Q: What is the target?

A: It is a bacterial cytotoxin, or possibly one domain of it. The site spans helices and strands, mixing hydrophobic side chains with charged, mostly basic ones.

Q: Here is the target sequence: MRVARDPQFIREFTALPKTMQERATQKLALFLENPRHPSLRVKKMEGRGNVWEARITRDYRFTFEIIGDLCKLRRIGTHDILKRP

And here is the starting antibody Fv: VH: EVQLVESGGGVVQPGRSLRLSCAASGFTFSSYHMHWVRQAPGKGLEWVAVIWARDGGAYYADSVKGRFTISRDNSKSTLYLQMNNLRAEDTAVYYCARILGESYDWLDLRRAALGYWGQGTLVTVSS VL: QSVLTQPPSVSAAPGQKVTISCSGSSSNTRAYYISWYQQLPGTAPKLLIYDNNQRPSGIPDRFSGSKSGTSATLGITGLQTGDEADYYCGTMSLLGPYAVFGGGTKLTVL

Structure prediction before any mutation:
């Protein structure tokens, strides 16, 4: 699977605390190995076309698109990102 | 032919400032993220900074954050590194580098390798 | 933050094969897309391998790359005296905008 990052994703990632940056990286690595892993709680966003979400922690998550073999990372942050994922 | 030519290196005292330039040719400069990488004498490669193609987002290594500023002038196909408050540990050859793949909206990490490098310019910070 | 670990030196005779390893030490160094760079004495680095095992145009096939888990390997066969150089592995952070390099490996051709 190929990975790409939206400029907004990069800005949001670099604004996270360093410990959360580390946890997010671990969760993406897990996603690349096993996207169906239960701890990720991957689900498709209702009414948002090809946009999905996955959980980093209880409070933090990220959103992404799947286009063929490409995973395009869109947003990362708290629940608030789900308003515009 | 892709070419990157750094300039502006020299000998400066600690606490002073220096501005490096990298003249680019042979490709559409505005379509690529551009990097600075440095190498202290006898040491390995150290990533310094990147500037993104589309939004001009700039990101830095912790060792230079707050002191160095990367910028670009797409009309002149030129990358810059403004280095303020220089320290002895900033002594290095500074390389300008372009990534392998185009990167206007997003970057496919499979093509984010540093495909093209300039010859480098030496910065010496003597105390 | 992240450090990629390489042996400081390797050596082999002309015509032989050598391998150079590159491994990450933490989750922030999960190197999914490894590149390798050759730096001949007194010159700029040159890209040898990208995307773990891909050669740019002009790189001979006696240079090869592979990756297994968090560890990557550069292989060089048919060693020539002109291969004597420093070799660096590198990767882009999986989520962040920064690049990391290994500490480098000096190859001596004896």
């Amino acid at each position: 699977m190929r990975v790409a990052r939206d400029p907004q994703f990069i800005r949001e990632f670099t604004a996270l605390p360093k410990t959360m940056q580390e946890r997010a990286t671990q969760k993406l690595a897990l996603f690349l190995e096993n996207p169906r892993h239960p701890s990720l709680r991957v689900k498709k966003m209702e009414g948002r076309g090809n946009v999905w979400e996955a959980r980093i922690t209880r409070d933090y998550r990220f959103t992404f698109e799947i286009i063929g073999d490409l995973c395009k990372l869109r947003r990362i942050g708290t629940h608030d990102i789900l308003k515009r994922p | 032919e892709v070419q990157l030519v750094e300039s502006g290196g020299g000998v400066v005292q600690p606490g002073r400032s220096l501005r490096l330039s990298c003249a680019a040719s042979g490709f559409t400069f505005s379509s690529y993220h551009m990097h600075w990488v440095r190498q202290a004498p006898g040491k390995g490669l150290e990533w310094v900074a990147v500037i993104w193609a589309r939004d001009g987002g700039a990101y830095y290594a912790d060792s230079v954050k707050g002191r160095f500023t990367i910028s670009r002038d797409n009309s002149k196909s030129t990358l810059y590194l403004q280095m303020n408050n220089l320290r002895a540990e900033d002594t290095a050859v500074y390389y300008c580098a372009r990534i392998l793949g185009e990167s206007y909206d997003w970057l496919d990490l499979r093509r984010a390798a540093l495909g093209y490098w300039g010859q480098g310019t030496l910065v010496t910070v003597s105390s | 933050q992240s450090v990629l670990t390489q042996p400081p030196s390797v050596s082999a005779a002309p015509g032989q094969k050598v391998t150079i390893s590159c491994s990450g030490s933490s989750s922030n160094t999960r190197a999914y897309y490894i590149s390798w760079y050759q730096q001949l004495p007194g010159t700029a680095p040159k890209l040898l391998i990208y995307d773990n095992n891909q050669r740019p145009s002009g790189i001979p096939d006696r240079f090869s790359g592979s990756k297994s888990g968090t560890s990557a390997t550069l292989g060089i066969t048919g060693l020539q005296t002109g291969d004597e150089a420093d070799y660096y592995c590198g990767t882009m952070s999986l989520l962040g905008p920064y690049a990391v390099f290994g500490g480098g490996t000096k190859l001596t051709v004896l």

How should I read the comparisons?

A: Every structure is predicted, and every outcome is computed from its interface rather than measured. H: and L: mark the antibody's heavy and light chains, each numbered sequentially; unprefixed residues are the target's. Each candidate modifies the baseline, the best design so far.

Q: How does H:D55N/H:L109F fare?

A: It scores below the baseline. Neutral H:N55 loses the salt bridge to R11. In CDR-H3, H:F109 still touches V3 but gives up leucine's backbone hydrogen bond there and its contact with R5. Either substitution could be responsible.

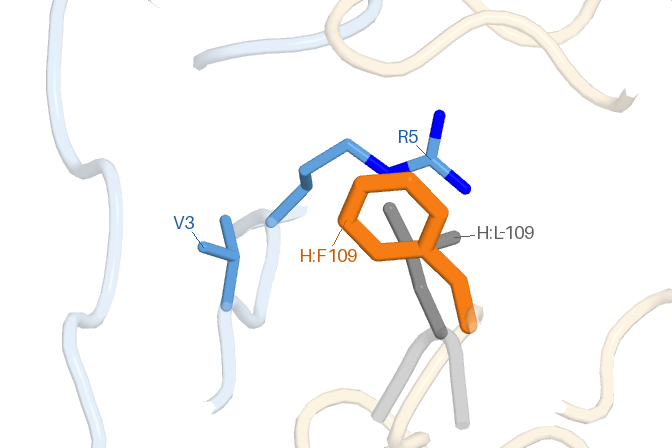
H:L109F beside V3 and R5, with the old side chain gray, the new one orange and target residues blue. Only one of the repeated predictions is pictured each time, with dashes for its possible hydrogen bonds; the text counts only contacts that most of the models share.

Q: What about H:L109Q/H:R110P/L:S93Y/L:L94A?

A: That scores far below the baseline, with no reliable placement. Alanine shortens the leucine lying against L28 and L32, and proline may distort CDR-H3 near R2 and V3, but the causes cannot be separated.

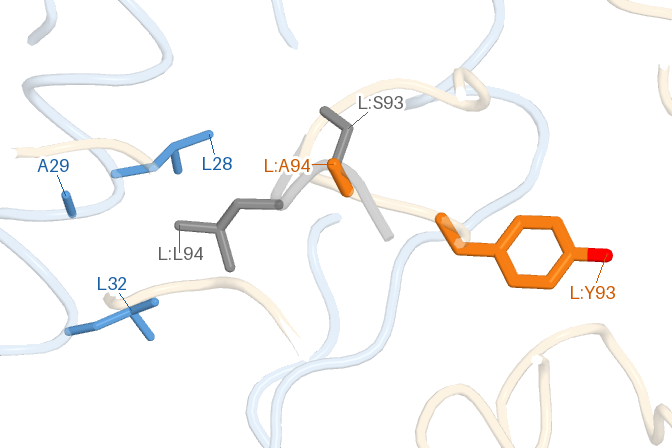
L:L94A and L:S93Y with L28, A29 and L32.

Q: And H:Y59A/H:R110Y/L:R30F/L:L95I?

A: This candidate scores below the baseline. L:L95 nestles among F9, F13, A24, T25 and L28, whereas isoleucine keeps only F13, suggesting that shape matters. H:A59 also loses tyrosine's contacts with I10 and T14, while H:Y110 stays against R2.

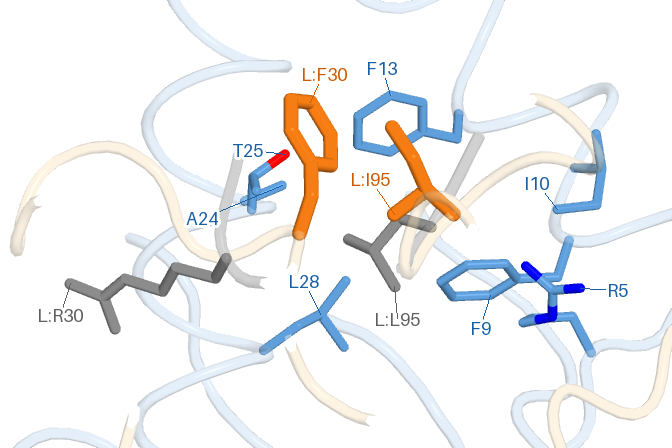
L:L95I and L:R30F with target residues including F9, F13 and L28.

Q: What does L:G96N do alone?

A: It scores below the baseline. Asparagine adds contact with F13 and keeps its backbone hydrogen bond to R5, but neighboring L:S93 and L:L94 lose theirs. Glycine probably permits the CDR-L3 shape that holds R5.

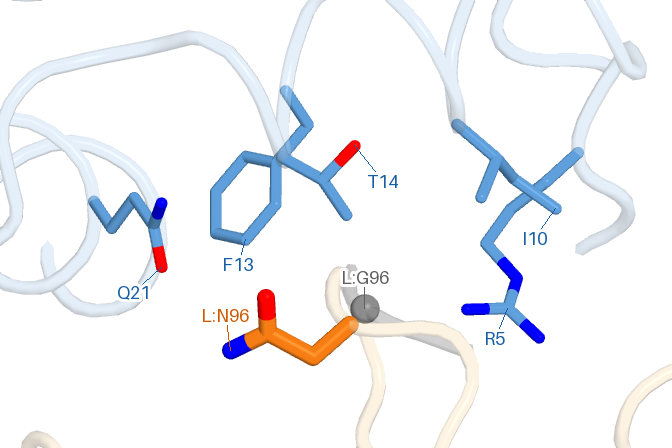
L:G96N near R5, F13 and T14.

Q: How about L:Y33D/L:S93R?

A: The pair scores far below the baseline. Aspartate loses tyrosine's hydrogen bond to the M1 backbone. L:R93 merely grazes R5 and T25, without serine's backbone bond to R5; the like charges may also repel.

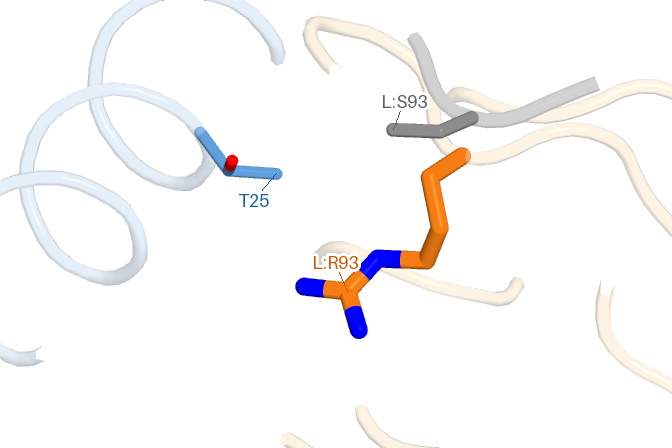
L:S93R beside T25.

Q: And L:L95E?

A: It scores far below the baseline, leaving the complex uncertain. Leucine sits in the hydrophobic patch around F9, F13 and L28, where burying a charge is likely costly. Here the loss traces to a single substitution.

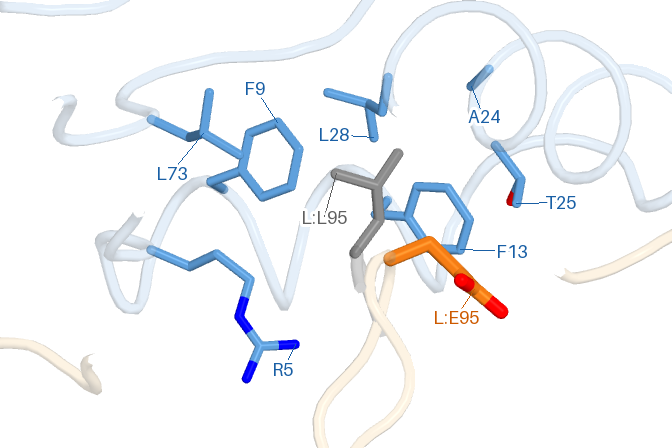
L:L95E with R5, F9, F13 and L28.

Q: What happens with L:Y32F?

A: It scores about level with the baseline and is not kept. The ring still rests against A29 and L32, so the lost hydrogen bond to the A29 backbone apparently adds little.

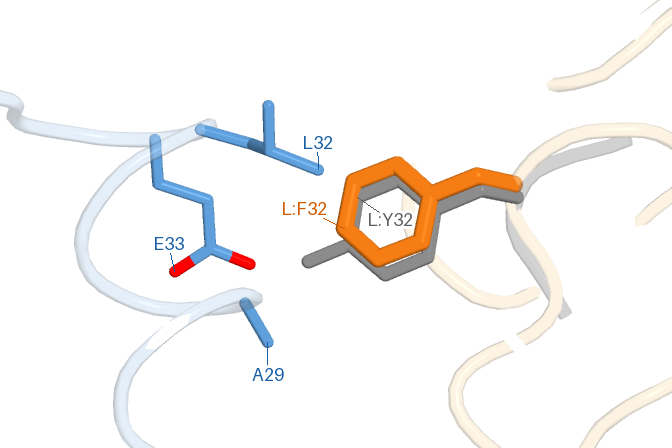
L:Y32F beside A29, L32 and E33.

Q: What of H:Y59L/L:N28Q/L:L95M/L:P97Y?

A: Together they score below the baseline. Methionine retains F9, F13 and L28 but misses A24 and T25. H:L59 and L:Y97 both lose I10, though the latter gains F13, and L:Q28 only brushes E22. A looser fit against the helices may explain it.

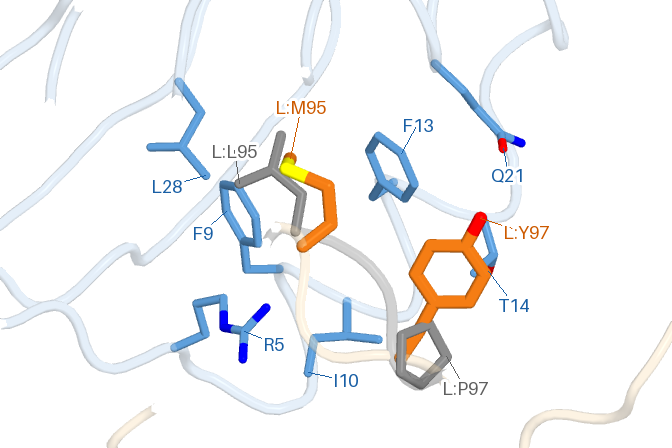
L:L95M and L:P97Y among F9, I10, F13, T14 and L28.

Q: And H:W106Y/L:A31Y?

A: This scores above the baseline and replaces it. H:Y106 preserves tryptophan's contacts with A4, L70 and K72. In CDR-L1, L:Y31 reaches A29, L32 and E33, where alanine has no lasting contact, although L:Y32 loses A29. The added ring plausibly helps, but neither substitution is tested alone.

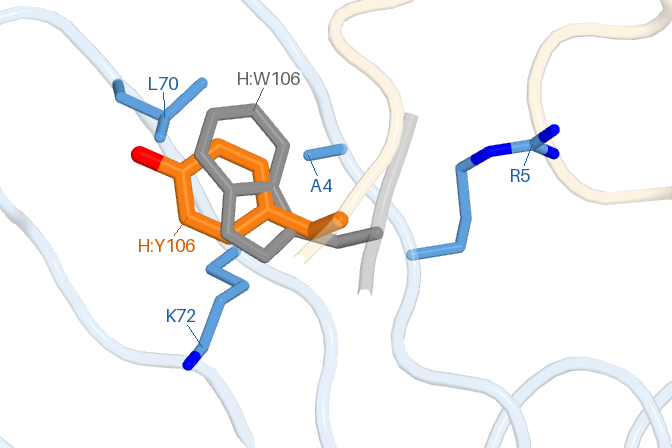
H:W106Y with A4, R5, L70 and K72.

Q: How does H:D108E/L:R30S/L:Y33Q/L:L95H compare?

A: It scores far below the new baseline, with no dependable pose. The substitutions alter salt-bridge partners of R2 and E33 and the residue bonding to M1. Polar histidine may also suit the hydrophobic patch poorly, echoing L:L95E.

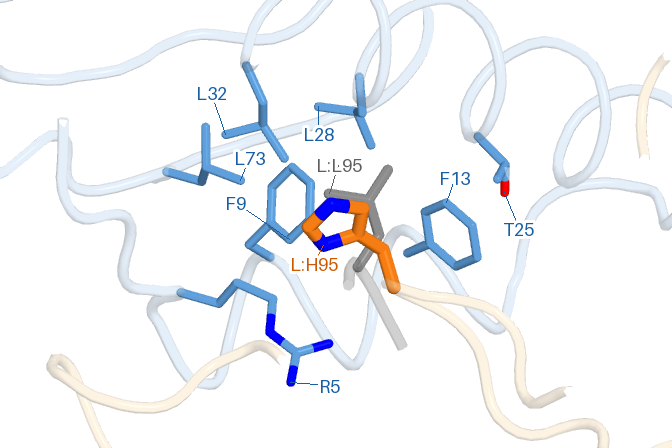
L:L95H with F9, F13, L28 and L73.

Q: What about H:L107R/H:D108F/L:Y31K/L:Y98F?

A: Again the candidate scores far below the baseline, and its new contacts are uncertain. It removes the ring against L32 and the acid paired with R2, while adding positive charge that may be unwelcome near R5.

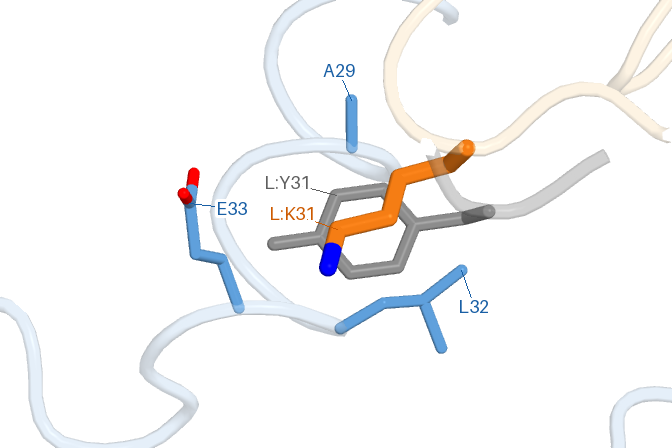
L:Y31K with A29, L32 and E33.

Q: And H:L107Y by itself?

A: It scores below the baseline. Leucine only skims V3, A4 and R5, while tyrosine settles against A4 and P7. However, H:Y106 loses A4 and H:L109 loses V3, so the ring seems to gain at its neighbors' expense.

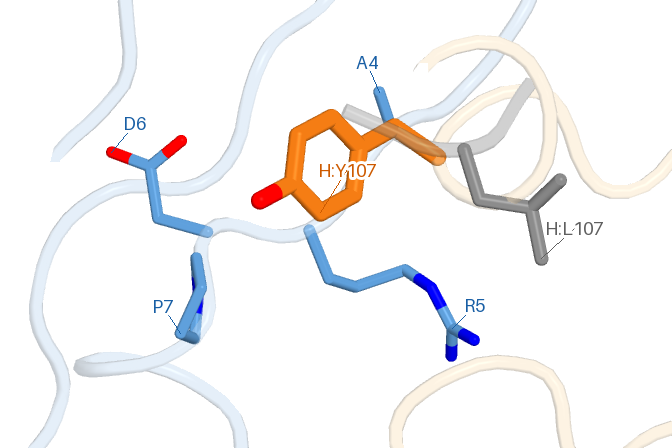
H:L107Y beside A4, R5, D6 and P7.

Q: What does H:D108Y do?

A: It scores above the baseline and is carried forward. The R2 salt bridge gives way to hydrophobic contact with A4 and L70. H:Y106 releases A4 and K72, but its backbone and that of H:L107 now hydrogen-bond to R5, and H:L107 meets P7. The ring appears to reseat CDR-H3 along the strand.

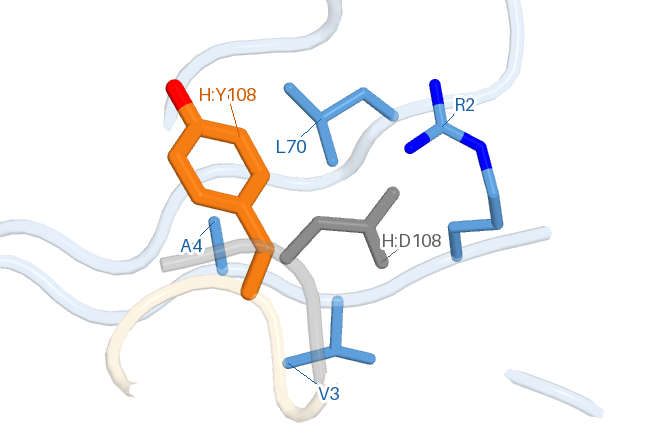
H:D108Y with R2, V3, A4 and L70.

Q: How about H:L109R/L:L94M/L:P97L/L:Y98S?

A: That set scores far below the baseline, and the antibody shifts. H:R109 meets L32 instead of R5, L:M94 trades R5 and L28 for T25 and A29, and both L:L97 and L:S98 lose T14. The salt bridge from H:D62 to K18 also breaks, so the disruption extends beyond the edited loops.

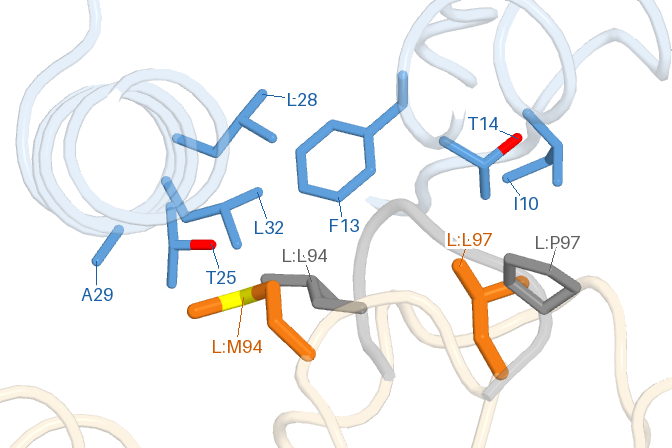
L:L94M and L:P97L with I10, F13, T25, L28 and A29.

Q: And H:L107Y/H:R110K/L:T29V/L:Y98H?

A: The combination scores above the baseline, and all four are kept. H:Y107 retains P7 and the backbone bonds to R5 while adding I10. The other three make no persistent contact. Elsewhere, H:W52 and H:Y59 gain R11, and the L:S93 backbone bonds to R5. Since H:L107Y alone hurts the earlier baseline, its value may depend on H:Y108 reseating the loop, or on its companions here.

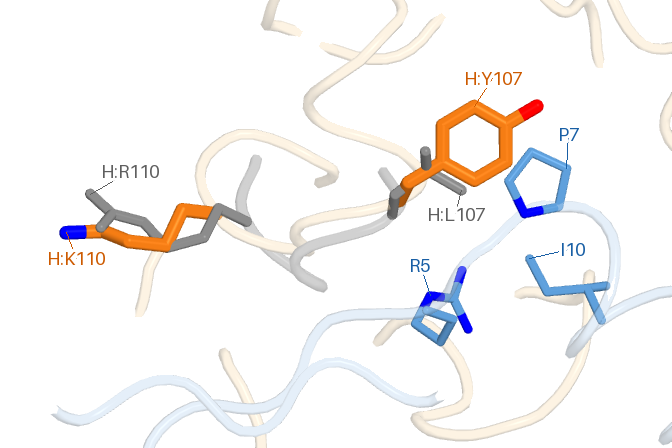
H:L107Y and H:R110K with R5, P7 and I10.

Q: What happens with H:Y106F/L:S93Y/L:L95I/L:P97R?

A: It scores far below the baseline, and no trustworthy pose emerges. The replaced residues bond to R5 through their backbones, fill the hydrophobic patch and touch I10. L:S93Y and L:L95I each recur from earlier losing candidates, but neither is isolated.

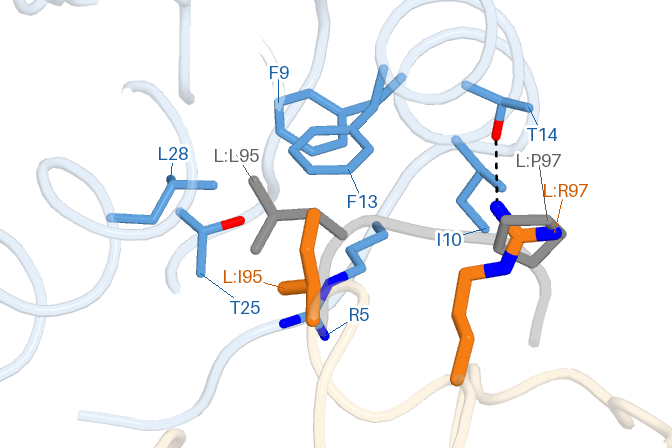
L:L95I and L:P97R with R5, I10, F13 and L28.

Q: And L:Y31L/L:S93L?

A: This pair scores far below the baseline. L:L31 loses tyrosine's packing and hydrogen bonds with L32 and E33, whereas L:L93 keeps the backbone bond to R5. That points toward the missing tyrosine, though extra bulk at L:L93 may contribute.

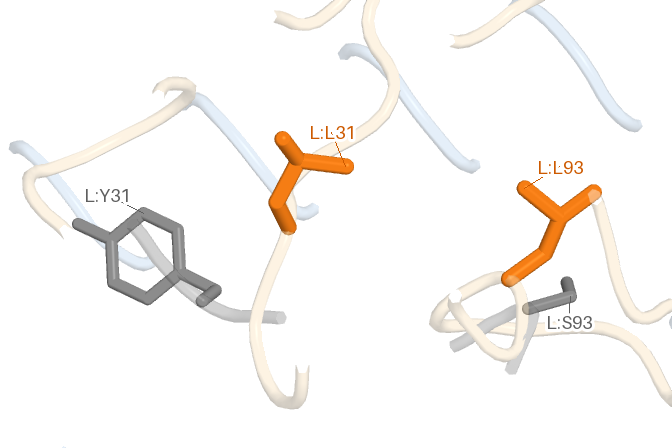
L:Y31L and L:S93L, with the old binder overlaid on the new pose and no target residue near enough to draw.

Q: Which design comes out best?

A: The one carrying H:W106Y/H:L107Y/H:D108Y/H:R110K/L:T29V/L:A31Y/L:Y98H, which scores far above the start and has a confidently predicted interface.

Its sequence is: VH: EVQLVESGGGVVQPGRSLRLSCAASGFTFSSYHMHWVRQAPGKGLEWVAVIWARDGGAYYADSVKGRFTISRDNSKSTLYLQMNNLRAEDTAVYYCARILGESYDYYYLKRAALGYWGQGTLVTVSS VL: QSVLTQPPSVSAAPGQKVTISCSGSSSNVRYYYISWYQQLPGTAPKLLIYDNNQRPSGIPDRFSGSKSGTSATLGITGLQTGDEADYYCGTMSLLGPHAVFGGGTKLTVL

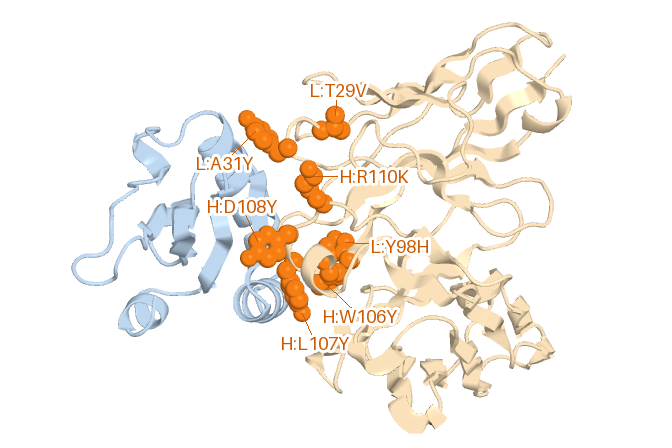
The final complex, with the target pale blue, the binder pale orange and side chains differing from the start as orange spheres.

Q: What does this target want from a binder?

A: The predictions favor holding R5 with backbone hydrogen bonds from H:Y106, H:Y107, L:S93, L:L94 and L:G96, where glycine seems to preserve the loop's shape. They favor leucine at L:L95 for the patch around F9, F13 and L28, and an aromatic H:Y108 against A4 and L70 over an acid paired with R2.

With support only from combined substitutions, they also favor L:Y31, offering a ring and hydroxyl to L32 and E33, and H:Y107 against P7 and I10 once H:Y108 is present. H:W52 and H:Y59 cover the helix around R11, while H:D62 and L:R30 pair with K18 and E33.

They disfavor charge at L:L95 and asparagine at L:G96. Less certainly, they argue against other shapes at L:L95, bulky replacements for L:S93, and changing several CDR-L3 residues at once.